Mutating a minibinder against a DcrB-related protein from Serratia fonticola

The target, a DcrB-related protein or one domain of it, has the sequence: MYVINEGTLEMPENWQDETMNALIAQDNSGLNIVITRLTLPFATDREAFYQQTISQFRDNLKKYQENDYRVISLADEPAHLLDYRWQSPEGRIDQVAVMQIRGNQLITFTLSSSKGMSAGQKERMLAYILTFKPHAQDPITENQR

The starting design, a 63-residue minibinder, has the sequence: MTEEERKEYFRDLALELLQKYFGDDFTDDDVEEFAEKLRSPGFYYQPIAMVAAIFAFEEKKKQ

Co-folded model of the target and the binder:
């Protein structure tokens, strides 16, 4: 049984879920939020994976300029926040990525704007991301830090 | 950017990343597959897709 916002349906075995959520501000700010998931092996060294991920951003994003990096609390667990700008294929873009490994998934909230982001916009949008409440315990993914 | 320019951008990026992390240990088919994983569905490029693509190819090489 596969669950979507509108209900459930059956799916064949061995299909990979590539769900992405995309939300676009309906004002003139140019803001959007995209939420993605990457499935990791349960034996993954979480801190090593966070640092590998951050290094890949720093090493490979064209004209990368990092404004901030912090470890924050998101739903009572550590999350890694990168605030940066770079030359994307769609042009110059400002982004804030909030990344958290929960169970066997890396969940990433990416806030973006092609019109720039003020400190106030970032603070307000981060406050909304911080309201994230994970679903009730999943026995398979509730395996400790 | 045209759709064709966008596809070429991600093919070039895939080649660059594969060479950087895996040397010459990949095929032309690997480049096309990698590029497909980098392309975000119809929206802003998500840098985390690069991380996912690299991770997926690492896992493939371990098999």
């Amino acid at each position: 049984m596969y669950v979507i916002n509108e209900g459930t349906l059956e799916m064949p075995e061995n299909w990979q879920d590539e769900t992405m959520n995309a939300l676009i501000a309906q004002d003139n700010s140019g803001l959007n939020i995209v939420i993605t998931r990457l499935t990791l092996p349960f034996a993954t060294d979480r801190e090593a994976f966070y640092q590998q991920t951050i290094s890949q951003f720093r090493d490979n994003l064209k004209k990368y300029q990092e404004n901030d990096y912090r470890v924050i609390s998101l739903a009572d667990e550590p999350a890694h926040l990168l605030d940066y700008r770079w030359q994307s294929p769609e042009g110059r873009i400002d982004q804030v990525a909030v990344m958290q490994i929960r169970g066997n998934q890396l969940i990433t909230f990416t806030l973006s704007s092609s019109k720039g982001m003020s400190a106030g916009q970032k603070e307000r949008m981060l406050a909304y991301i911080l309201t994230f409440k994970p679903h009730a315990q999943d026995p398979i993914t509730e395996n400790q830090r | 950017m045209t759709e064709e320019e966008r596809k070429e951008y991600f093919r070039d990026l895939a080649l660059e990343l594969l060479q950087k992390y895996f040397g010459d240990d990949f095929t032309d088919d690997d480049v096309e597959e990698f590029a497909e994983k980098l392309r975000s569905p119809g929206f802003y490029y998500q840098p985390i897709a690069m991380v996912a693509a690299i991770f997926a190819f690492e896992e493939k090489k371990k098999q």

All structures and binding outcomes described here are computed, and none has been measured.

The target's site combines a helical stretch from Phe49 to Asn60, strands bearing Val34, Leu38, Trp86 and Gln95, and loops bearing Glu18, Pro89 and Glu90. The starting binder lays its third helix against the helical stretch and strands, while the preceding loop and first helix reach the region around target Pro89. Each round mutates the current lead, the best design so far, and every mutation is in the binder.

1. P41D+F55R replaces binder Pro41, which rests on target Met20, and Phe55, which lies against target Leu38, Leu40, Pro41 and Phe49. With both in place, predicted binding is stronger than for the starting design. Arg55 retains only target Pro41, and Asp41 sits near the like-charged target Glu18, so neither obviously explains the gain. It may arise in the binder's loop, where Phe43 now meets target Leu61 and Trp86, and Tyr44 meets target Pro89. Both mutations are carried forward.

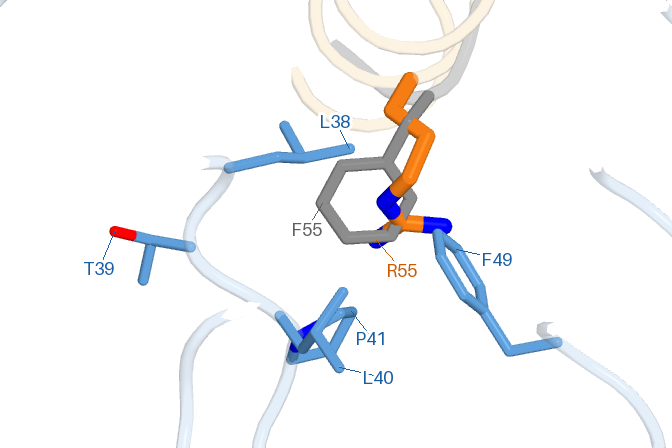
F55R beside target Leu38, Pro41 and Phe49, with the old side chain gray, the new one orange and target residues blue. These views use one predicted model apiece and draw its polar contacts as dashes; the description keeps to bonds found in a majority of the models.

2. F43I+Y45R alters the loop, where Phe43 contacts target Leu61 and Trp86 and Tyr45 grazes target Val34, Gln95, Thr110 and Ser112. Carrying the pair, the design is expected to bind far more weakly than the current lead. Ile43 only brushes Trp86, and Arg45 makes a backbone hydrogen bond to Gln95. Lost aromatic packing is a plausible cause, though neither mutation is isolated. The pair is dropped.

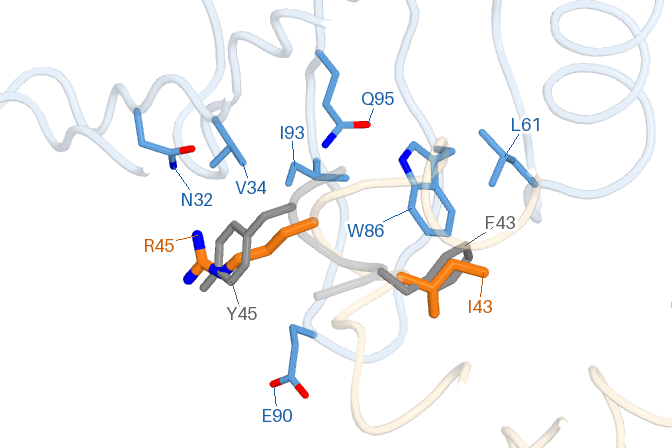
F43I+Y45R with target Val34, Leu61, Trp86 and Gln95.

3. I48M+A52K changes the third helix, where Ile48 touches target Phe57 and Leu106 and Ala52 scarcely reaches target Leu38. Against the current lead, the pair wins on predicted binding. Met48 keeps Phe57 and trades Leu106 for target Thr108, while Lys52 lies along Leu38 and forms a salt bridge with target Glu18. Lysine seems suited to a spot offering both a greasy surface and an acid, but the flexible methionine may also contribute. Both join the lead.

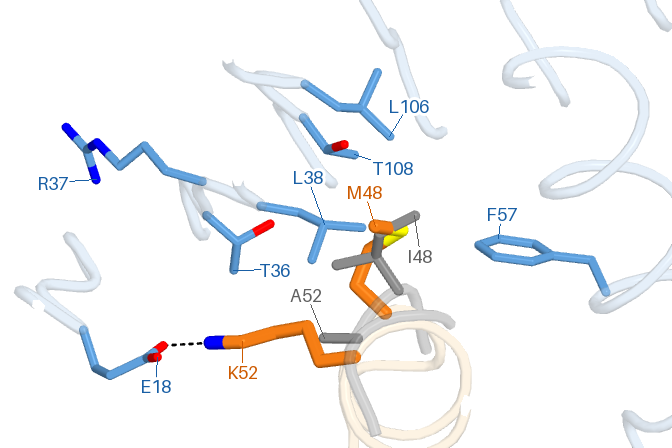
I48M+A52K with target Glu18, Leu38, Phe57, Leu106 and Thr108.

4. R6Y removes a salt bridge between the binder's first helix and target Glu90. Given this mutation, the binder is predicted to hold the target better than the current lead does. Tyr6 packs against target Pro89 and Glu90 and hydrogen-bonds to the latter. The ring probably adds buried surface while its hydroxyl preserves a polar link, which may be worth more than an exposed charge pair. R6Y is kept.

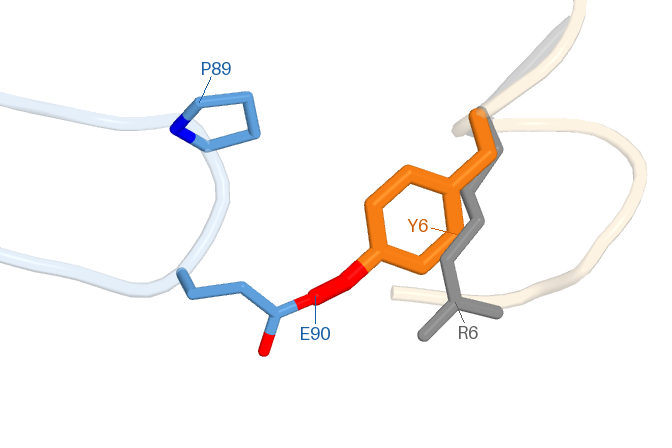
R6Y with target Pro89 and Glu90.

5. G42M adds a side chain at a loop glycine that has no steady contact with the target. With it in place, computed binding is far weaker than for the current lead. No reliable pose emerges, so contacts cannot explain the result. Glycine may permit a backbone turn that positions the aromatic residues following it. Gly42 stays.

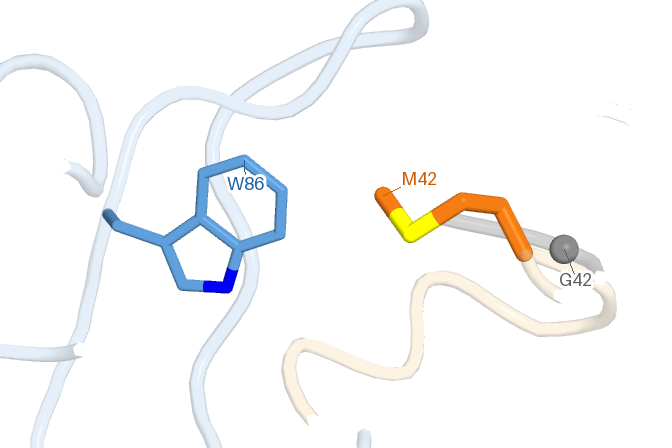
G42M with target Trp86.

6. Y9R replaces a first-helix ring that sits on target Pro89. Carrying it, the design is predicted to be a much weaker binder than the current lead, and its placement becomes uncertain. Proline packs well against aromatic faces, and a flexible, charged arginine is presumably a poor substitute. Tyr9 is retained.

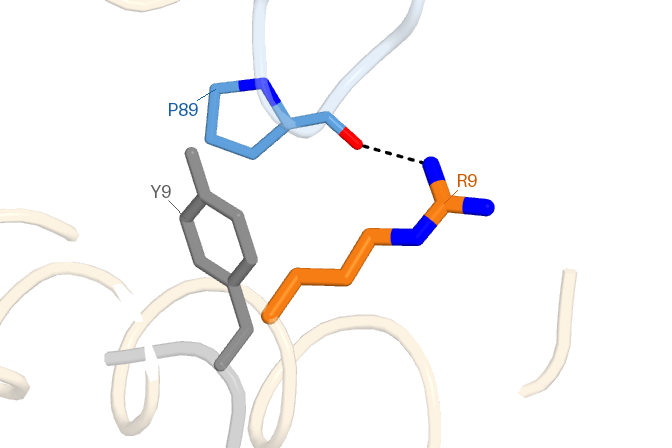
Y9R with target Pro89.

7. L13Y+Y44N changes Leu13, which has no consistent target contact, and Tyr44, which lies on target Pro89 and Glu90 and makes a backbone hydrogen bond to target Ser88. Against the current lead, the pair loses heavily on predicted binding. Tyr13 hydrogen-bonds to the backbone of target Asn60, Asn44 bonds to target Asn32, and binder Phe43 leaves target Leu61 and Trp86. The new polar contacts apparently cannot offset the disturbed loop packing. Neither mutation is kept.

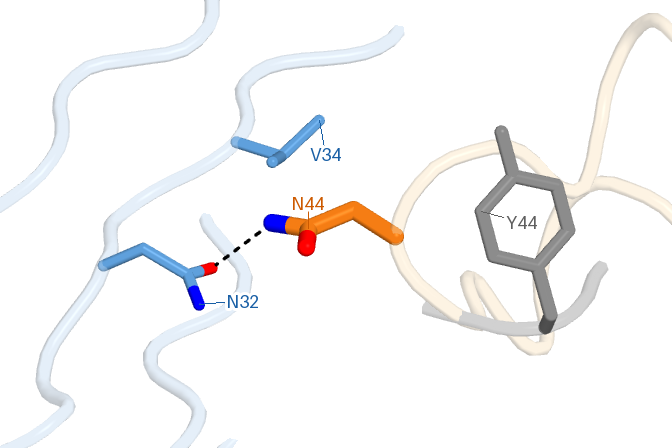
Y44N with target Asn32 and Val34, the old binder laid onto the new pose.

8. L17E puts an acid where the first helix leans on target Asn60. If the binder is given this mutation, it is expected to bind far worse than the current lead. The complex cannot be modelled with confidence. A partly buried carboxylate would be costly, and the leucine may also support the binder's own core. Leu17 remains.

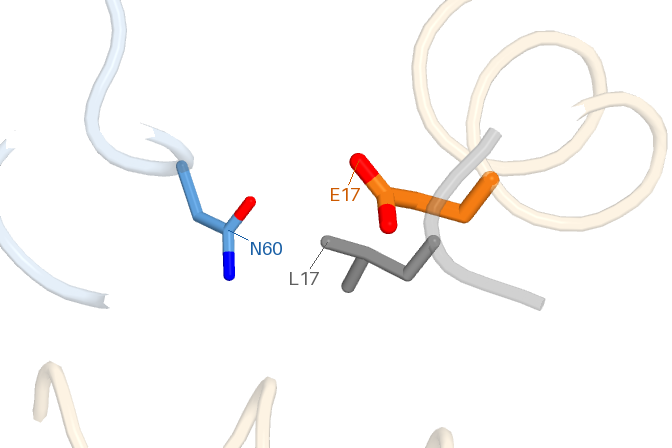
L17E with target Asn60.

9. L13Y+M50L changes the non-contacting Leu13 together with Met50, which spans target Gln56, Phe57 and Asn60. With both in place, predicted binding falls far below that of the current lead. Tyr13 touches target Lys62 and hydrogen-bonds to the backbone there and at Asn60, but Leu50 keeps only Asn60. Branched leucine may lack methionine's reach, although the tyrosine could equally be responsible. The lead is unchanged.

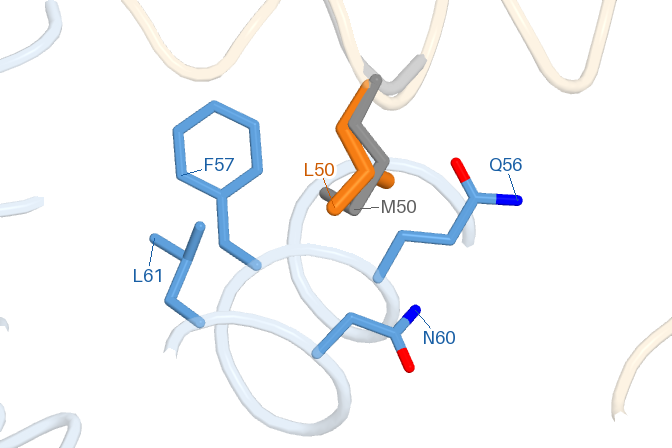
M50L with target Gln56, Phe57, Asn60 and Leu61.

10. L13Y+A49G alters two positions that lack steady target contacts. Carrying the pair, the design is computed to bind much more weakly than the current lead. Tyr13 again bonds to the backbone of target Asn60, Gly49 gains no steady partner, and binder Phe43 loses target Leu61 and Trp86. Glycine may loosen the third helix, or Tyr13, common to three unfavorable pairs, may shift the binder. Both are discarded.

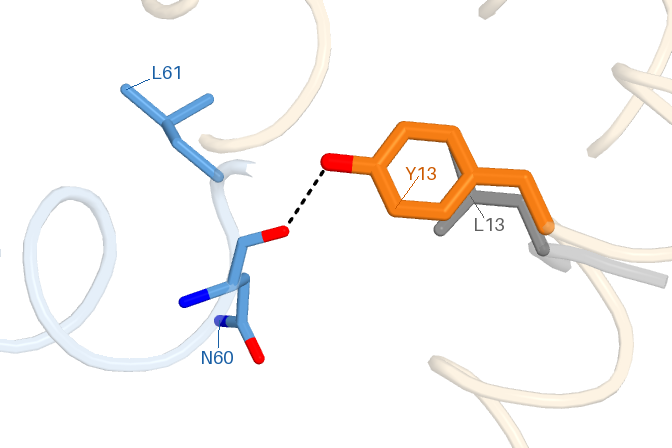
L13Y with target Asn60 and Leu61.

11. Y21F+Q46K changes Tyr21, which touches target Gln56 and hydrogen-bonds to target Asn60, and Gln46, which skims target Met20, Val34, Thr36 and Gln95. Against the current lead, the pair is predicted to lose by a wide margin, and no dependable pose is found. Phenylalanine lacks the hydroxyl for that hydrogen bond, and lysine brings charge to an uncharged patch, so either could be the cause. Neither is adopted.

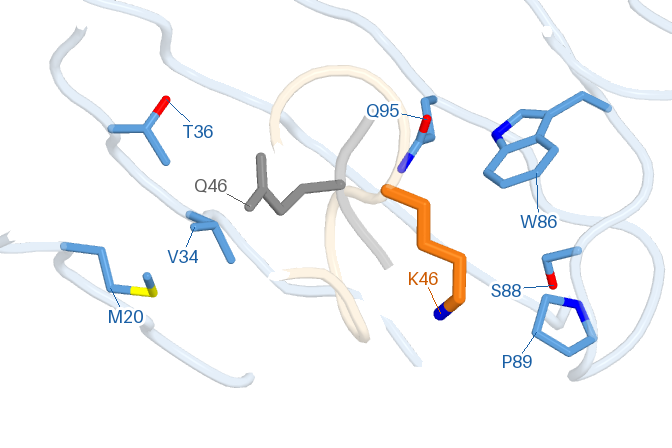
Q46K with target Met20, Val34, Thr36 and Gln95.

12. K37Y+Y44R replaces Lys37, in marginal contact with target Glu18, and Tyr44, which engages target Ser88, Pro89 and Glu90. Given both, the binder is expected to bind far less well than the current lead. Tyr37 stays marginal, while Arg44 forms a salt bridge with Glu90 but gives up the tyrosine's packing and backbone bond. Binder Phe43 also loses target Leu61. The charge pair seems insufficient compensation, and both mutations are set aside.

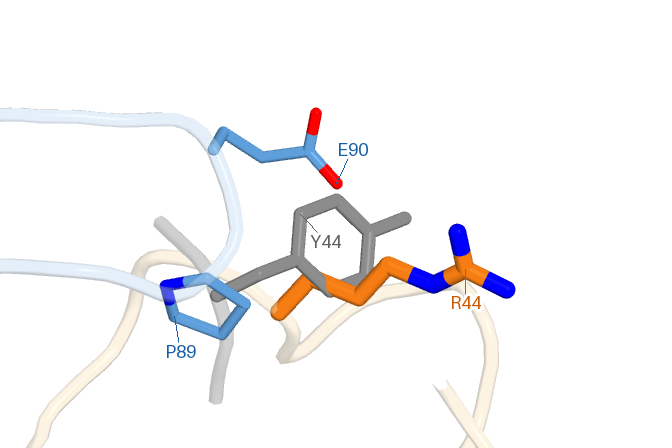
Y44R with target Pro89 and Glu90.

13. M50H+K52Y changes Met50, lying across target Gln56, Phe57 and Asn60, and Lys52, which touches target Leu38 and pairs with target Glu18. With these in place, modelled binding is far weaker than for the current lead, and the pose is unresolved. Tyrosine cannot form the salt bridge, and a rigid, polar histidine may fit poorly beside Phe57, but their effects cannot be separated. The lead stands.

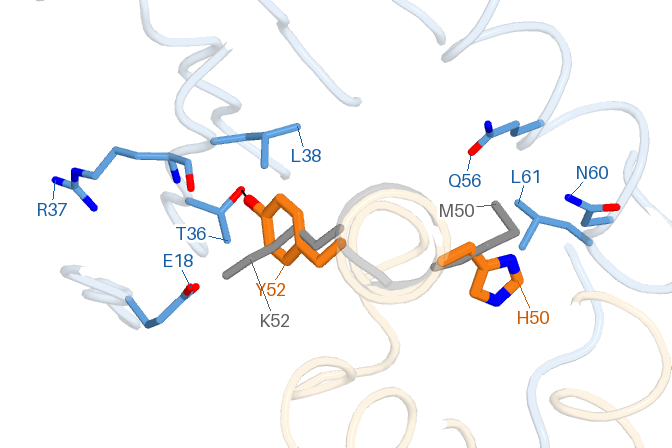
M50H+K52Y with target Glu18, Leu38, Gln56 and Asn60.

14. F43K+M50L replaces the ring on target Leu61 and Trp86 and the methionine on target Gln56, Phe57 and Asn60. Carrying both, the design is predicted to be a far weaker binder than the current lead. Lys43 turns to target Met20, Leu50 just brushes Asn60 and Leu61, and binder Tyr6 loses target Glu90. Weakening two neighboring hydrophobic contacts probably lets the binder slip. The pair is rejected.

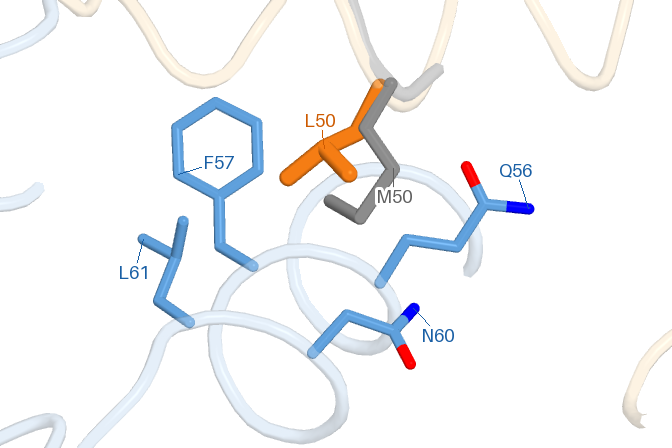
M50L with target Gln56, Phe57, Asn60 and Leu61.

15. I54Y+R55T alters Ile54, against target Gln56, and Arg55, which by now covers target Leu38, Pro41 and Phe49. Against the current lead, the pair loses badly on computed binding. Tyr54 still touches Gln56, Thr55 keeps only Pro41, and binder Phe43 leaves target Leu61 and Trp86. Threonine may be too short for a patch that phenylalanine and arginine can both span, though the bulkier Tyr54 could share responsibility. Neither is carried forward.

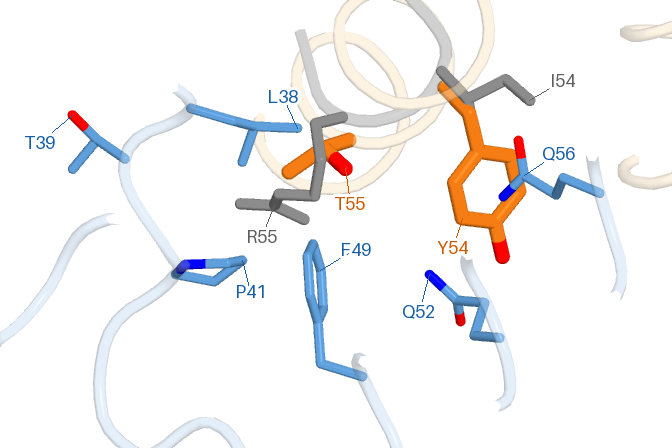
I54Y+R55T with target Leu38, Pro41, Phe49 and Gln56.

16. V51Y enlarges a residue seated against target Thr53 and Phe57. If the binder is given this mutation, it is predicted to bind much worse than the current lead. No trustworthy pose results. Valine sits in the middle of the helix's contact face, where a tyrosine probably has too little room. Val51 is retained.

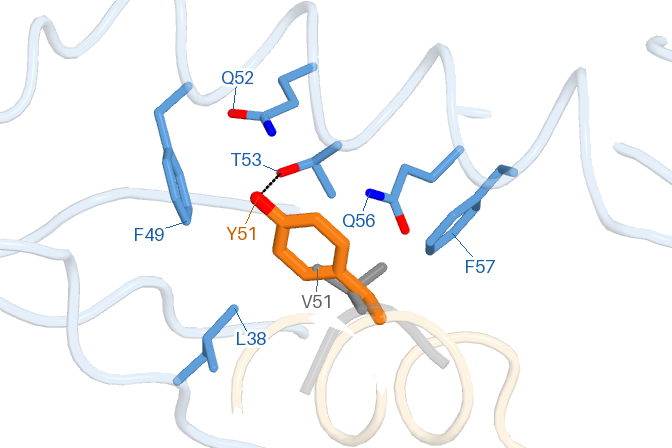
V51Y with target Phe49, Thr53 and Phe57.

17. Y9R+M50Y changes Tyr9, on target Pro89, and Met50, on target Gln56, Phe57 and Asn60. With both in place, expected binding is far weaker than for the current lead, and the binder cannot be placed reliably. Y9R alone behaves the same way in round 6, so little can be concluded about Tyr50 except that it offers no rescue. Both are dropped.

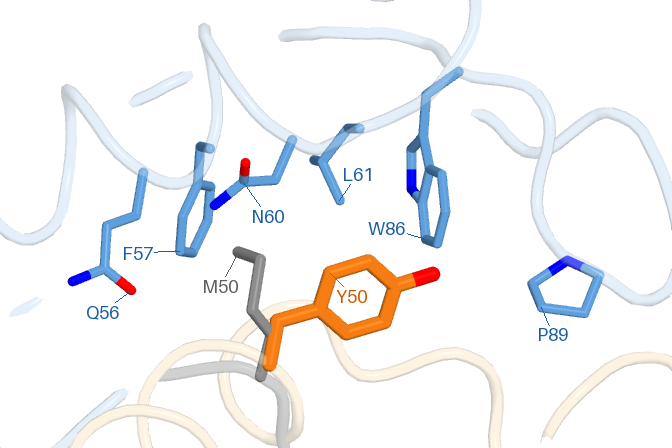
M50Y with target Gln56, Phe57, Asn60 and Leu61.

18. Y44R, now on its own, replaces the tyrosine that engages target Ser88, Pro89 and Glu90. Carrying it, the design is predicted to bind far more weakly than the current lead. Arg44 moves to target Ile24, Asn32 and Val34, while binder Tyr6 loses Glu90 and binder Phe43 loses target Leu61. This mutation could alone account for round 12, and together with round 7 it suggests that the ring holds the loop in register. Tyr44 stays.

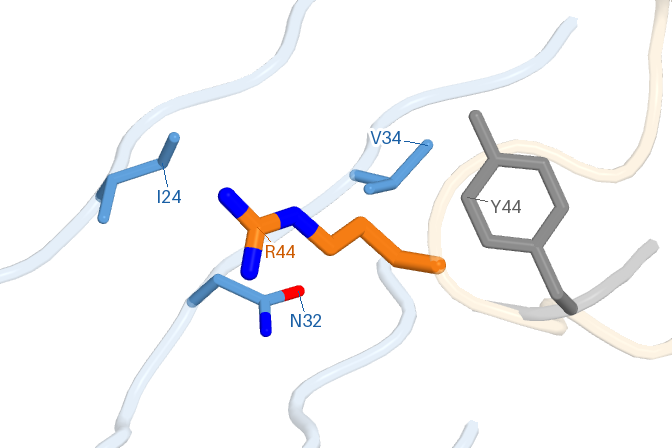
Y44R with target Ile24, Asn32 and Val34, the old binder laid onto the new pose.

The best design overall is the lead from round 4, carrying R6Y+P41D+I48M+A52K+F55R. It has a confidently modelled interface and is predicted to bind far better than the starting design.

Its sequence is: MTEEEYKEYFRDLALELLQKYFGDDFTDDDVEEFAEKLRSDGFYYQPMAMVKAIRAFEEKKKQ

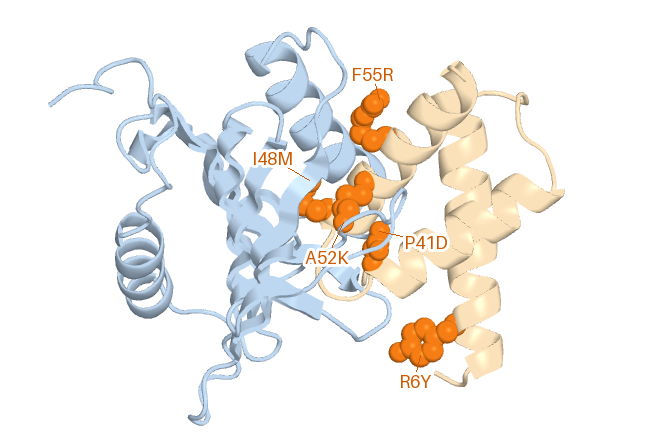
The whole final complex, with the target pale blue, the binder pale orange and side chains that differ from the start as orange spheres.

The predictions favor aromatic rings around target Pro89 and Glu90, with single mutations supporting tyrosine over arginine at binder positions 6, 9 and 44. They also favor glycine at 42, leucine at 17 beside target Asn60, and a compact valine at 51 against target Thr53 and Phe57. Binder Pro47, never varied, nestles among target Phe57, Leu61, Tyr84, Trp86 and Gln95.

Paired mutations give more tentative support to binder Phe43 on target Leu61 and Trp86, flexible methionines at 48 and 50 around target Phe57, and the hydrogen bond from binder Tyr21 to target Asn60. Long, basic side chains appear to suit positions 52 and 55, where they lie across target Leu38 and Lys52 reaches target Glu18. The predictions argue against replacing the interface rings with charged or small polar residues, placing an acid at 17, adding bulk at 42 or 51, and probably tyrosine at 13. A new hydrogen bond or salt bridge is not expected to help if it costs the surrounding packing.